# Side-chain swaps in a minibinder for nucleoside-triphosphatase AYL30_004090

The starting design is an 80-residue minibinder that lays a single strand between two target strands, with a helix on either side. Its target is nucleoside-triphosphatase AYL30_004090, from the TACK group. All structures and outcomes here come from prediction, not measurement.

Target: MPGSGKTTVMLRVAERVKAEGFKVGGMVTREVRRGGVRVGFEVSDLATGEAGVLARVGEGSGPRVGKYRVNLSDLESVGVEAVNRALREADVVFIDEVGPMELYSRRFRQVVLEASRSGKPLVATVHYRVKDQLIERLKAEEGSLLLEVRPESREKACESLASEVLKALKGLR

Starting design: EEEEEDDDDDDDEEEKELRKSKERNAYLELAKRRGYDVSDLGVFIVKLPPLNGESSAALRRRAFRFFRRFIKEQIEEVEQ

Predicted complex (target, then binder):
């Protein structure tokens, strides 16, 4: 059933890192439902809580992904700005999600590459069906890892990932 | 740039990437055998930065050790 996805693991990692006294930041997405029916997606800033529309069913001038129209303006003013803020103010950067909606934004593509090269740990969720040159570039960078997590093992995955991020932040080894 | 005659680093890196791919594929295949829908798997890219003074080779070794441990733990959880 739902509720065991990548976002949950990422947020738990962020909570554990924050509990150790490090600053966390970045962008997060979530479903928006009306009467049990998914009608869109929200993008928000992990550090400030500011939110906007990533995509919504119906009318709009943005790119179409499935039945949704992408709101590039909100993606950039909330989501990209959240990553920019994390690059200025956080110790570790989180990005949820590098996916087909977000990849329509050139500014989003640019800020993801900046984050990956920032000298800060980056934890990004990736849509598994996306085939995009950005993803291949990220996978090819030194220190980059593609990790896959089953919902039943998400707690162990969270523990292991948080531990490794914390080691990097503390400079252990 | 001249290619090294020893070629140990290039061969080792290619071998390490192949091992990572095989371990990942084994995890996915085990999940399929247990009846799990592979579309439920979360996918992450994690970038570990070099530590102060850490060489490229040391960073690659550190990342590879973490990757192997992470995958081993995932496989062990599924085999329960």
């Amino acid at each position: 059933m739902p509720g065991s996805g990548k976002t949950t693991v990422m947020l738990r990692v962020a909570e554990r890192v924050k509990a150790e006294g490090f600053k966390v930041g970045g962008m997060v997405t979530r479903e928006v439902r009306r009467g049990g029916v998914r009608v869109g997606f929200e993008v928000s800033d992990l550090a400030t809580g500011e939110a906007g529309v990533l995509a919504r069913v119906g009318e709009g001038s943005g790119p179409r992904v499935g039945k949704y129209r992408v709101n590039l303006s909100d993606l950039e003013s909330v989501g990209v700005e959240a990553v920019n803020r994390a690059l200025r103010e956080a110790d570790v950067v989180f990005i949820d999600e590098v996916g087909p909606m977000e990849l329509y934004s050139r500014r989003f593509r640019q800020v993801v590459l900046e984050a990956s090269r920032s000298g800060k740990p980056l934890v990004a969720t990736v849509h598994y069906r996306v085939k995009d040159q950005l993803i291949e570039r990220l996978k090819a960078e030194e220190g980059s890892l593609l990790l896959e997590v089953r919902p039943e093992s998400r707690e162990k995955a969270c523990e292991s990932l948080a531990s490794e991020v914390l080691k990097a932040l503390k400079g252990l080894r | 740039e001249e290619e090294e005659e020893d070629d140990d680093d290039d061969d080792d890196e290619e071998e390490k990437e192949l091992r990572k791919s095989k371990e990942r594929n084994a995890y996915l295949e085990l999940a399929k055998r247990r009846g799990y829908d592979v579309s439920d798997l979360g996918v992450f890219i994690v970038k570990l930065p070099p530590l102060n003074g850490e060489s490229s080779a040391a960073l690659r070794r550190r990342a590879f050790r973490f990757f192997r441990r992470f995958i081993k733990e995932q496989i062990e959880e599924v085999e329960q």

The binder's strand, Gly42 to Lys47, forms backbone hydrogen bonds with the target stretches Leu122 to Val126 and Leu145 to Val149. The preceding helix reaches target Glu148 and Arg150. The C-terminal helix rests Phe66, Phe67 and Phe70 on a hydrophobic patch around target Leu145 and Leu147.

Each mutant is compared with the incumbent, the best design so far.

## Ala31 to Ile, Phe67 to Tyr

Predicted affinity increases sharply. In the helix before the strand, Ile31 grazes target Arg150, where alanine had no steady contact. Tyr67 keeps phenylalanine's aromatic packing on target Leu145 and Leu147, and binder Asn52 gains a backbone hydrogen bond with target Gly171. These modest changes do not single out either swap, and both enter the incumbent.

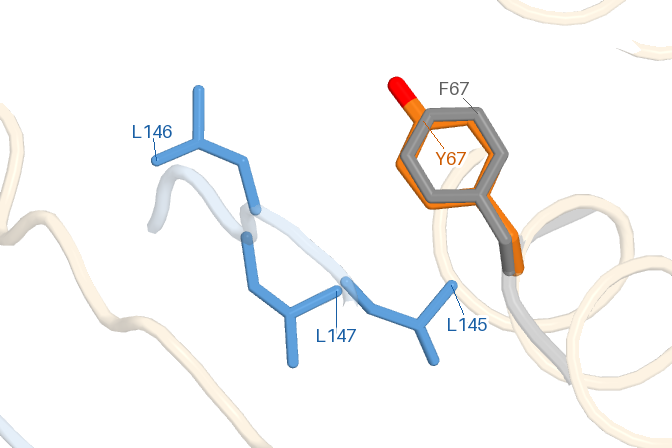
Phe67 to Tyr near target Leu145 and Leu147, with the old side chain gray, the new one orange and target residues blue. These views use one predicted model apiece and draw its polar contacts as dashes; only those that persist from model to model count as bonds in the text.

## Glu29 to Asp, Leu51 to Met

Computed binding goes up. In the loop after the strand, Leu51 lay on target Ala168 and Gly171; the flexible methionine lies on target Lys167 and Gly171, perhaps fitting that helix surface better. Position 29 has no steady contact either way, though nearby Ile31 now settles against target Arg150. Both swaps carry forward.

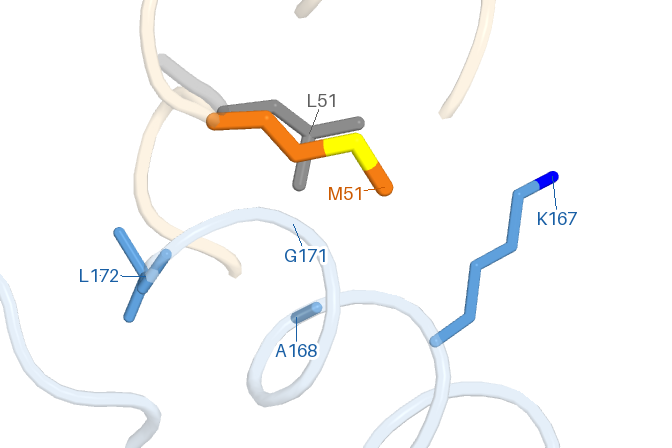
Leu51 to Met beside target Lys167, Ala168 and Gly171.

## Ile31 to Tyr, Phe44 to Tyr

This mutant is a much poorer predicted binder. Tyr31 still touches target Arg150. On the strand, Tyr44 retains phenylalanine's contacts with target Lys6, Val9, Thr125 and Val149, adding packing on target Leu147 and a hydrogen bond to the target Lys6 backbone. Binder Val38 leaves target Tyr128, but the contacts hardly explain so large a drop. The incumbent stays.

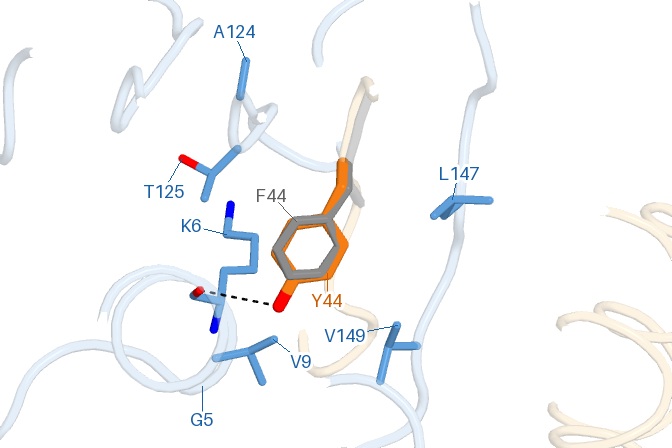
Phe44 to Tyr among target Lys6, Val9, Thr125, Leu147 and Val149.

## Leu41 to Asp, Phe66 to Leu

Predicted affinity decreases steeply, and neither swap is kept. Just before the strand, Asp41 gives up leucine's packing on target Val149 and Arg150 for a backbone hydrogen bond with target Lys6. Leu66 holds target Leu145 and Glu164 but loses the ring's reach to target Ser160 and Leu161. Both swaps remove nonpolar contact, a plausible cause.

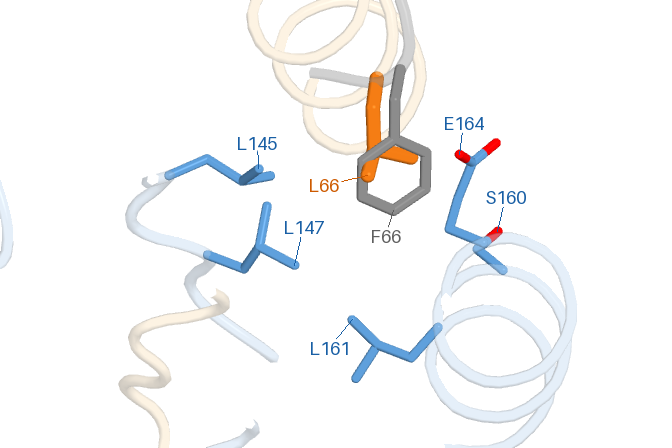
Phe66 to Leu near target Leu145, Ser160, Leu161 and Glu164.

## Leu59 to Phe, Gln74 to Lys

Computed binding goes down heavily, and the complex cannot be modelled with confidence. In the incumbent's C-terminal helix, Leu59 rests on target Glu142 and Gly143, while Gln74 skims the region around target Arg150 and Ser153. A bulky ring or a positive charge near arginine might interfere, but the new contacts are unknown. Both swaps are dropped.

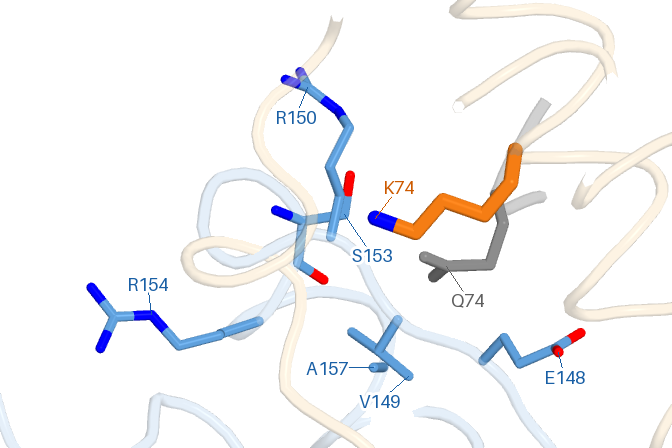
Gln74 to Lys, with the mutant laid onto the incumbent's pose, near target Arg150, Ser153 and Arg154.

## Tyr27 to Trp, Ser39 to Met

This pair is expected to reduce affinity. Trp27 still leans on target Glu148 from the helix before the strand, but lacks tyrosine's hydroxyl and loses the hydrogen bond to the target Arg150 backbone. In the loop, Met39 extends serine's contact with target Tyr128 to Arg129, while binder Val38 loses its hold there. The added reach apparently fails to compensate, so the incumbent stands.

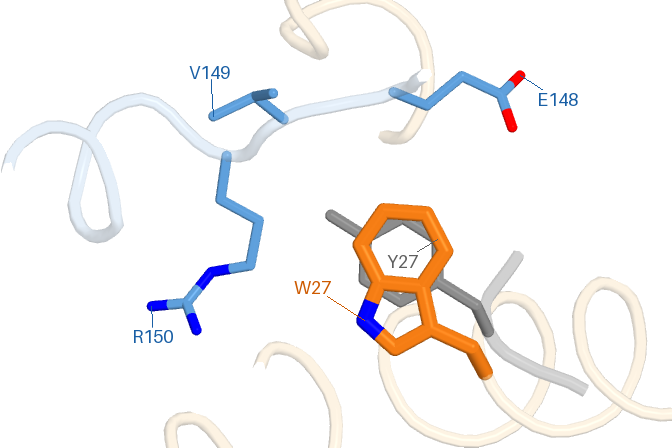
Tyr27 to Trp beside target Glu148, Val149 and Arg150.

## Ala63 to Leu, Phe66 to Lys

The result is a far poorer predicted binder, and it is set aside. Leu63 touches target Gly143 instead of alanine's partner, target Leu145. Lys66 forms a salt bridge with target Glu164, but sits near the like charge of target Lys167 and abandons target Leu145, Ser160 and Leu161. An ion pair seems a poor trade for covering this hydrophobic patch.

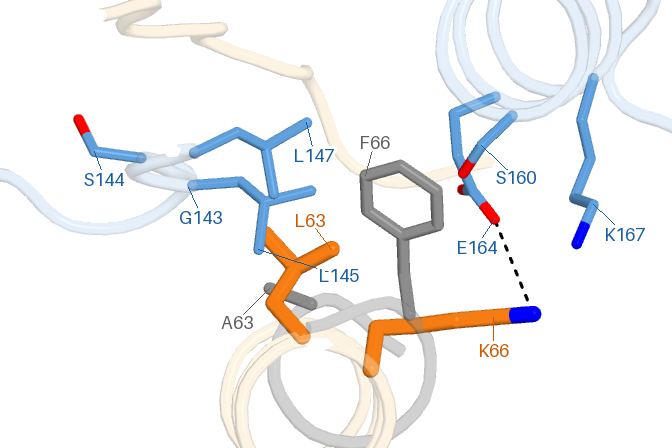
Ala63 to Leu and Phe66 to Lys near target Gly143, Leu145, Glu164 and Lys167.

## Asp11 to Ile, Leu41 to Asp

Predicted affinity decreases markedly. Position 11 has no steady target contact before or after. Asp41 again forfeits the packing on target Val149 and Arg150, this time only brushing target Lys6. Two large losses sharing Asp41 suggest that this position needs a nonpolar side chain, though it is never swapped alone. Neither swap survives.

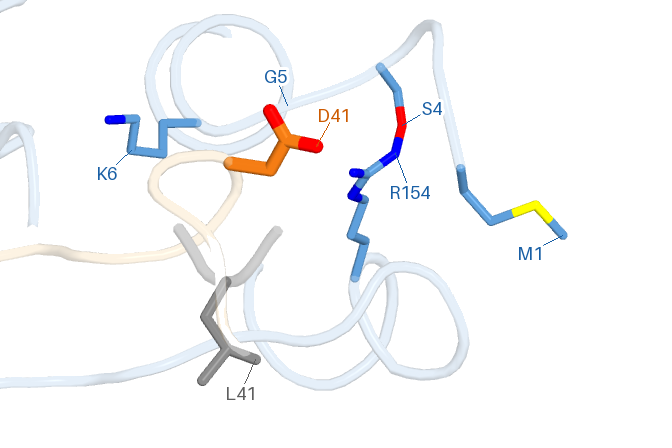
Leu41 to Asp, with the incumbent laid onto the new pose, near target Gly5, Lys6 and Arg154.

## Tyr36 to Leu, Ser39 to Ala

Computed binding holds about level. Leu36 takes over tyrosine's contact with target Arg150, and Ala39 sits on target Tyr128 as serine did. These loop contacts appear to need neither a ring nor a hydroxyl. The incumbent remains.

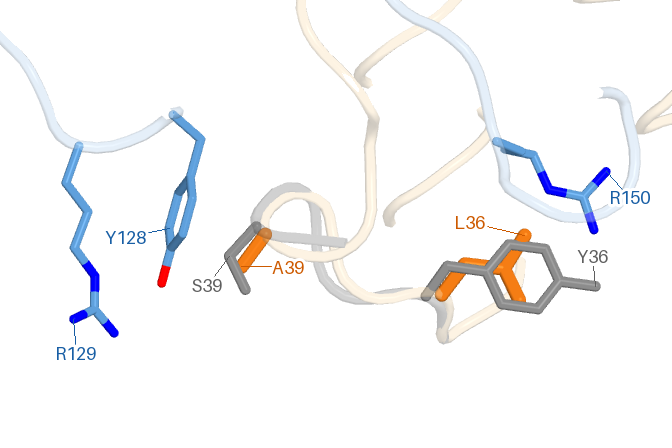
Tyr36 to Leu and Ser39 to Ala beside target Tyr128 and Arg150.

## Val46 to Phe, Phe70 to Leu

Computed binding goes down. Phe46 keeps valine's strand pairing and contacts with target Leu147 and Leu161, and also reaches target Val123, Glu164 and Val165. In the C-terminal helix, Leu70 retains target Leu147 and Ala157 but loses target Val149 and Ser160. Crowding at 46 or thinner cover at 70 could be responsible. Both are discarded.

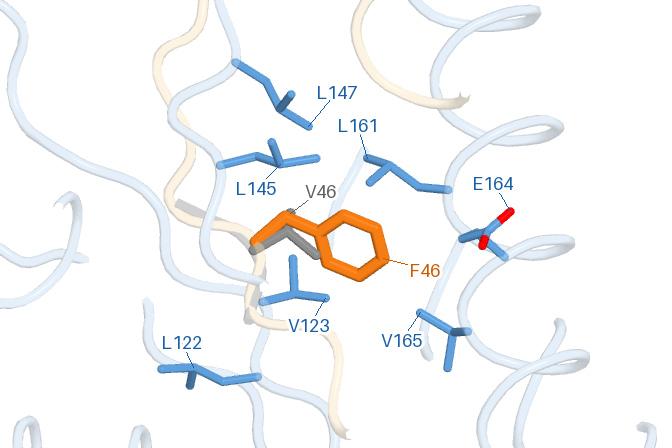
Val46 to Phe among target Val123, Leu147, Leu161, Glu164 and Val165.

## Arg60 to Gln, Ala63 to Lys

These swaps are expected to reduce affinity greatly. Neutral Gln60 loses arginine's salt bridge with target Glu142 and finds no steady partner. Lys63 keeps target Leu145, adds target Gly143 and hydrogen-bonds to the target Ser144 backbone. The lost ion pair and a charge placed against leucine may both cost. The incumbent is unchanged.

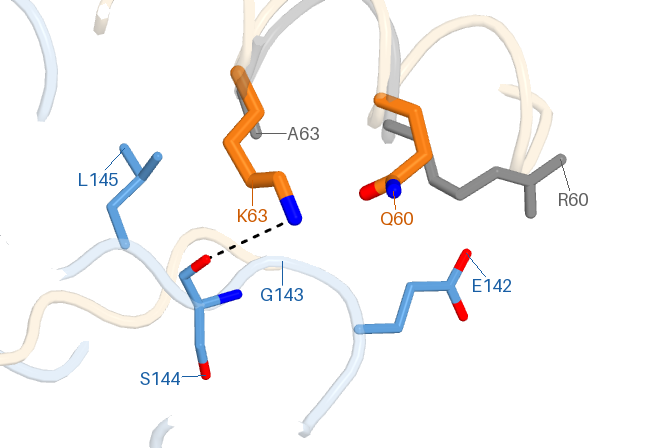
Arg60 to Gln and Ala63 to Lys along target Glu142 to Leu145.

## Val38 to Met, Ser56 to His

Predicted affinity is essentially unchanged. In the loop, Met38 touches target Tyr128 more lightly than valine did. In the C-terminal helix, His56 preserves serine's hydrogen bond to target Glu142 and adds packing there, so either donor seems to serve. Neither swap is adopted.

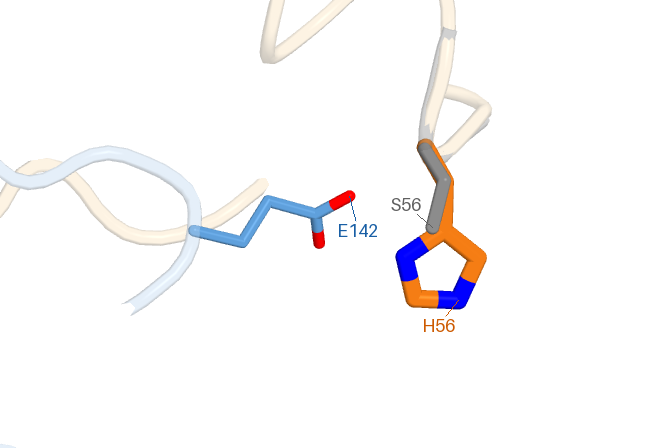
Ser56 to His beside target Glu142.

## Phe44 to Trp, Leu59 to Ile

Computed binding goes down sharply. Trp44 keeps the strand pairing but trades target Lys6 and Val149 for target Val123 and Leu161, suggesting that the larger ring must sit differently. Beta-branched Ile59 makes only faint contact with target Glu142 and Gly143, where leucine packed. Either could contribute, and both are rejected.

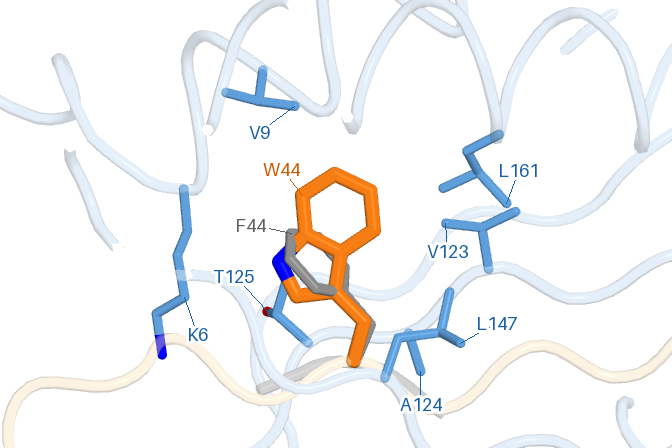
Phe44 to Trp among target Lys6, Val9, Val123, Thr125 and Leu161.

## Arg62 to Ala, Ala63 to Ser

This mutant is a poorer predicted binder. Ala62 loses arginine's salt bridge with target Glu164 and its packing on target Lys167. Ser63 still meets target Leu145, but brings a hydroxyl to a nonpolar surface. Both changes plausibly weaken the helix's fit, and the incumbent holds.

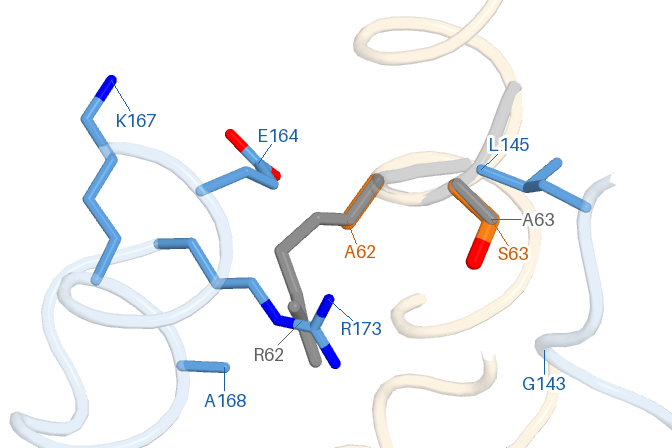
Arg62 to Ala and Ala63 to Ser near target Leu145, Glu164 and Lys167.

## Phe44 to Tyr, Leu59 to His

Predicted affinity stays about the same, so neither swap is taken up. Tyr44 again hydrogen-bonds to the target Lys6 backbone, while His59 keeps target Glu142 and loses target Gly143. Tyrosine thus looks tolerable at 44. Unless His59 masks a cost, Tyr31 is the likelier cause of the earlier drop with Tyr44.

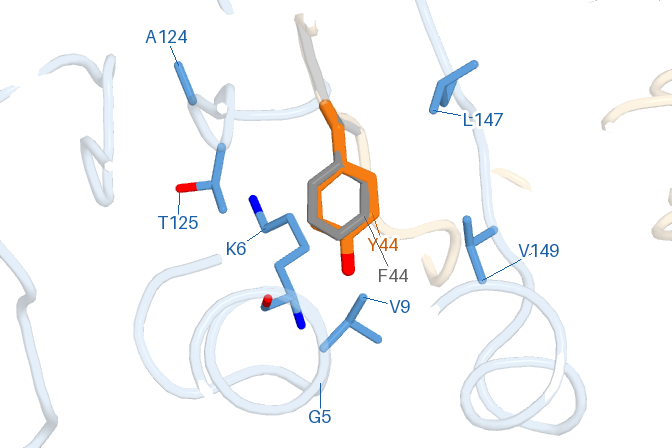
Phe44 to Tyr near target Lys6, Val9, Thr125 and Val149.

## The final design

The best design carries Glu29 to Asp, Ala31 to Ile, Leu51 to Met and Phe67 to Tyr. It is a far better predicted binder than the start, with a confidently modelled interface.

Final design: EEEEEDDDDDDDEEEKELRKSKERNAYLDLIKRRGYDVSDLGVFIVKLPPMNGESSAALRRRAFRFYRRFIKEQIEEVEQ

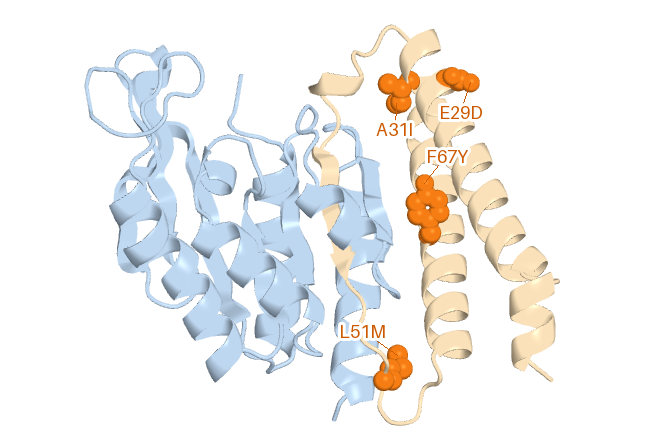
The final complex, with the target pale blue, the binder pale orange and the side chains that differ from the start as orange spheres.

## What this target wants

Because the swaps come in pairs, preferences at single positions are inferences. The predictions favor a binder strand paired along both edges, with Leu41 covering target Val149 and Arg150, phenylalanine or perhaps tyrosine at 44, and compact Val46.

In the C-terminal helix, they favor small, nonpolar Ala63 and aromatic side chains at 66, 67 and 70 over the target Leu145 and Leu147 patch. Arg60 and Arg62 flank it, pairing with target Glu142 and Glu164. Elsewhere, the best design uses Tyr27's hydroxyl and Ile31 at target Arg150, and Met51 against target Lys167 and Gly171. Binder positions 36, 38, 39 and 56 look more permissive.

The predictions argue against charge at binder positions 41, 63 and 66, smaller side chains at 66 and 70, larger rings at 27 and 44, a ring at 31 or 46, and removing either flanking arginine.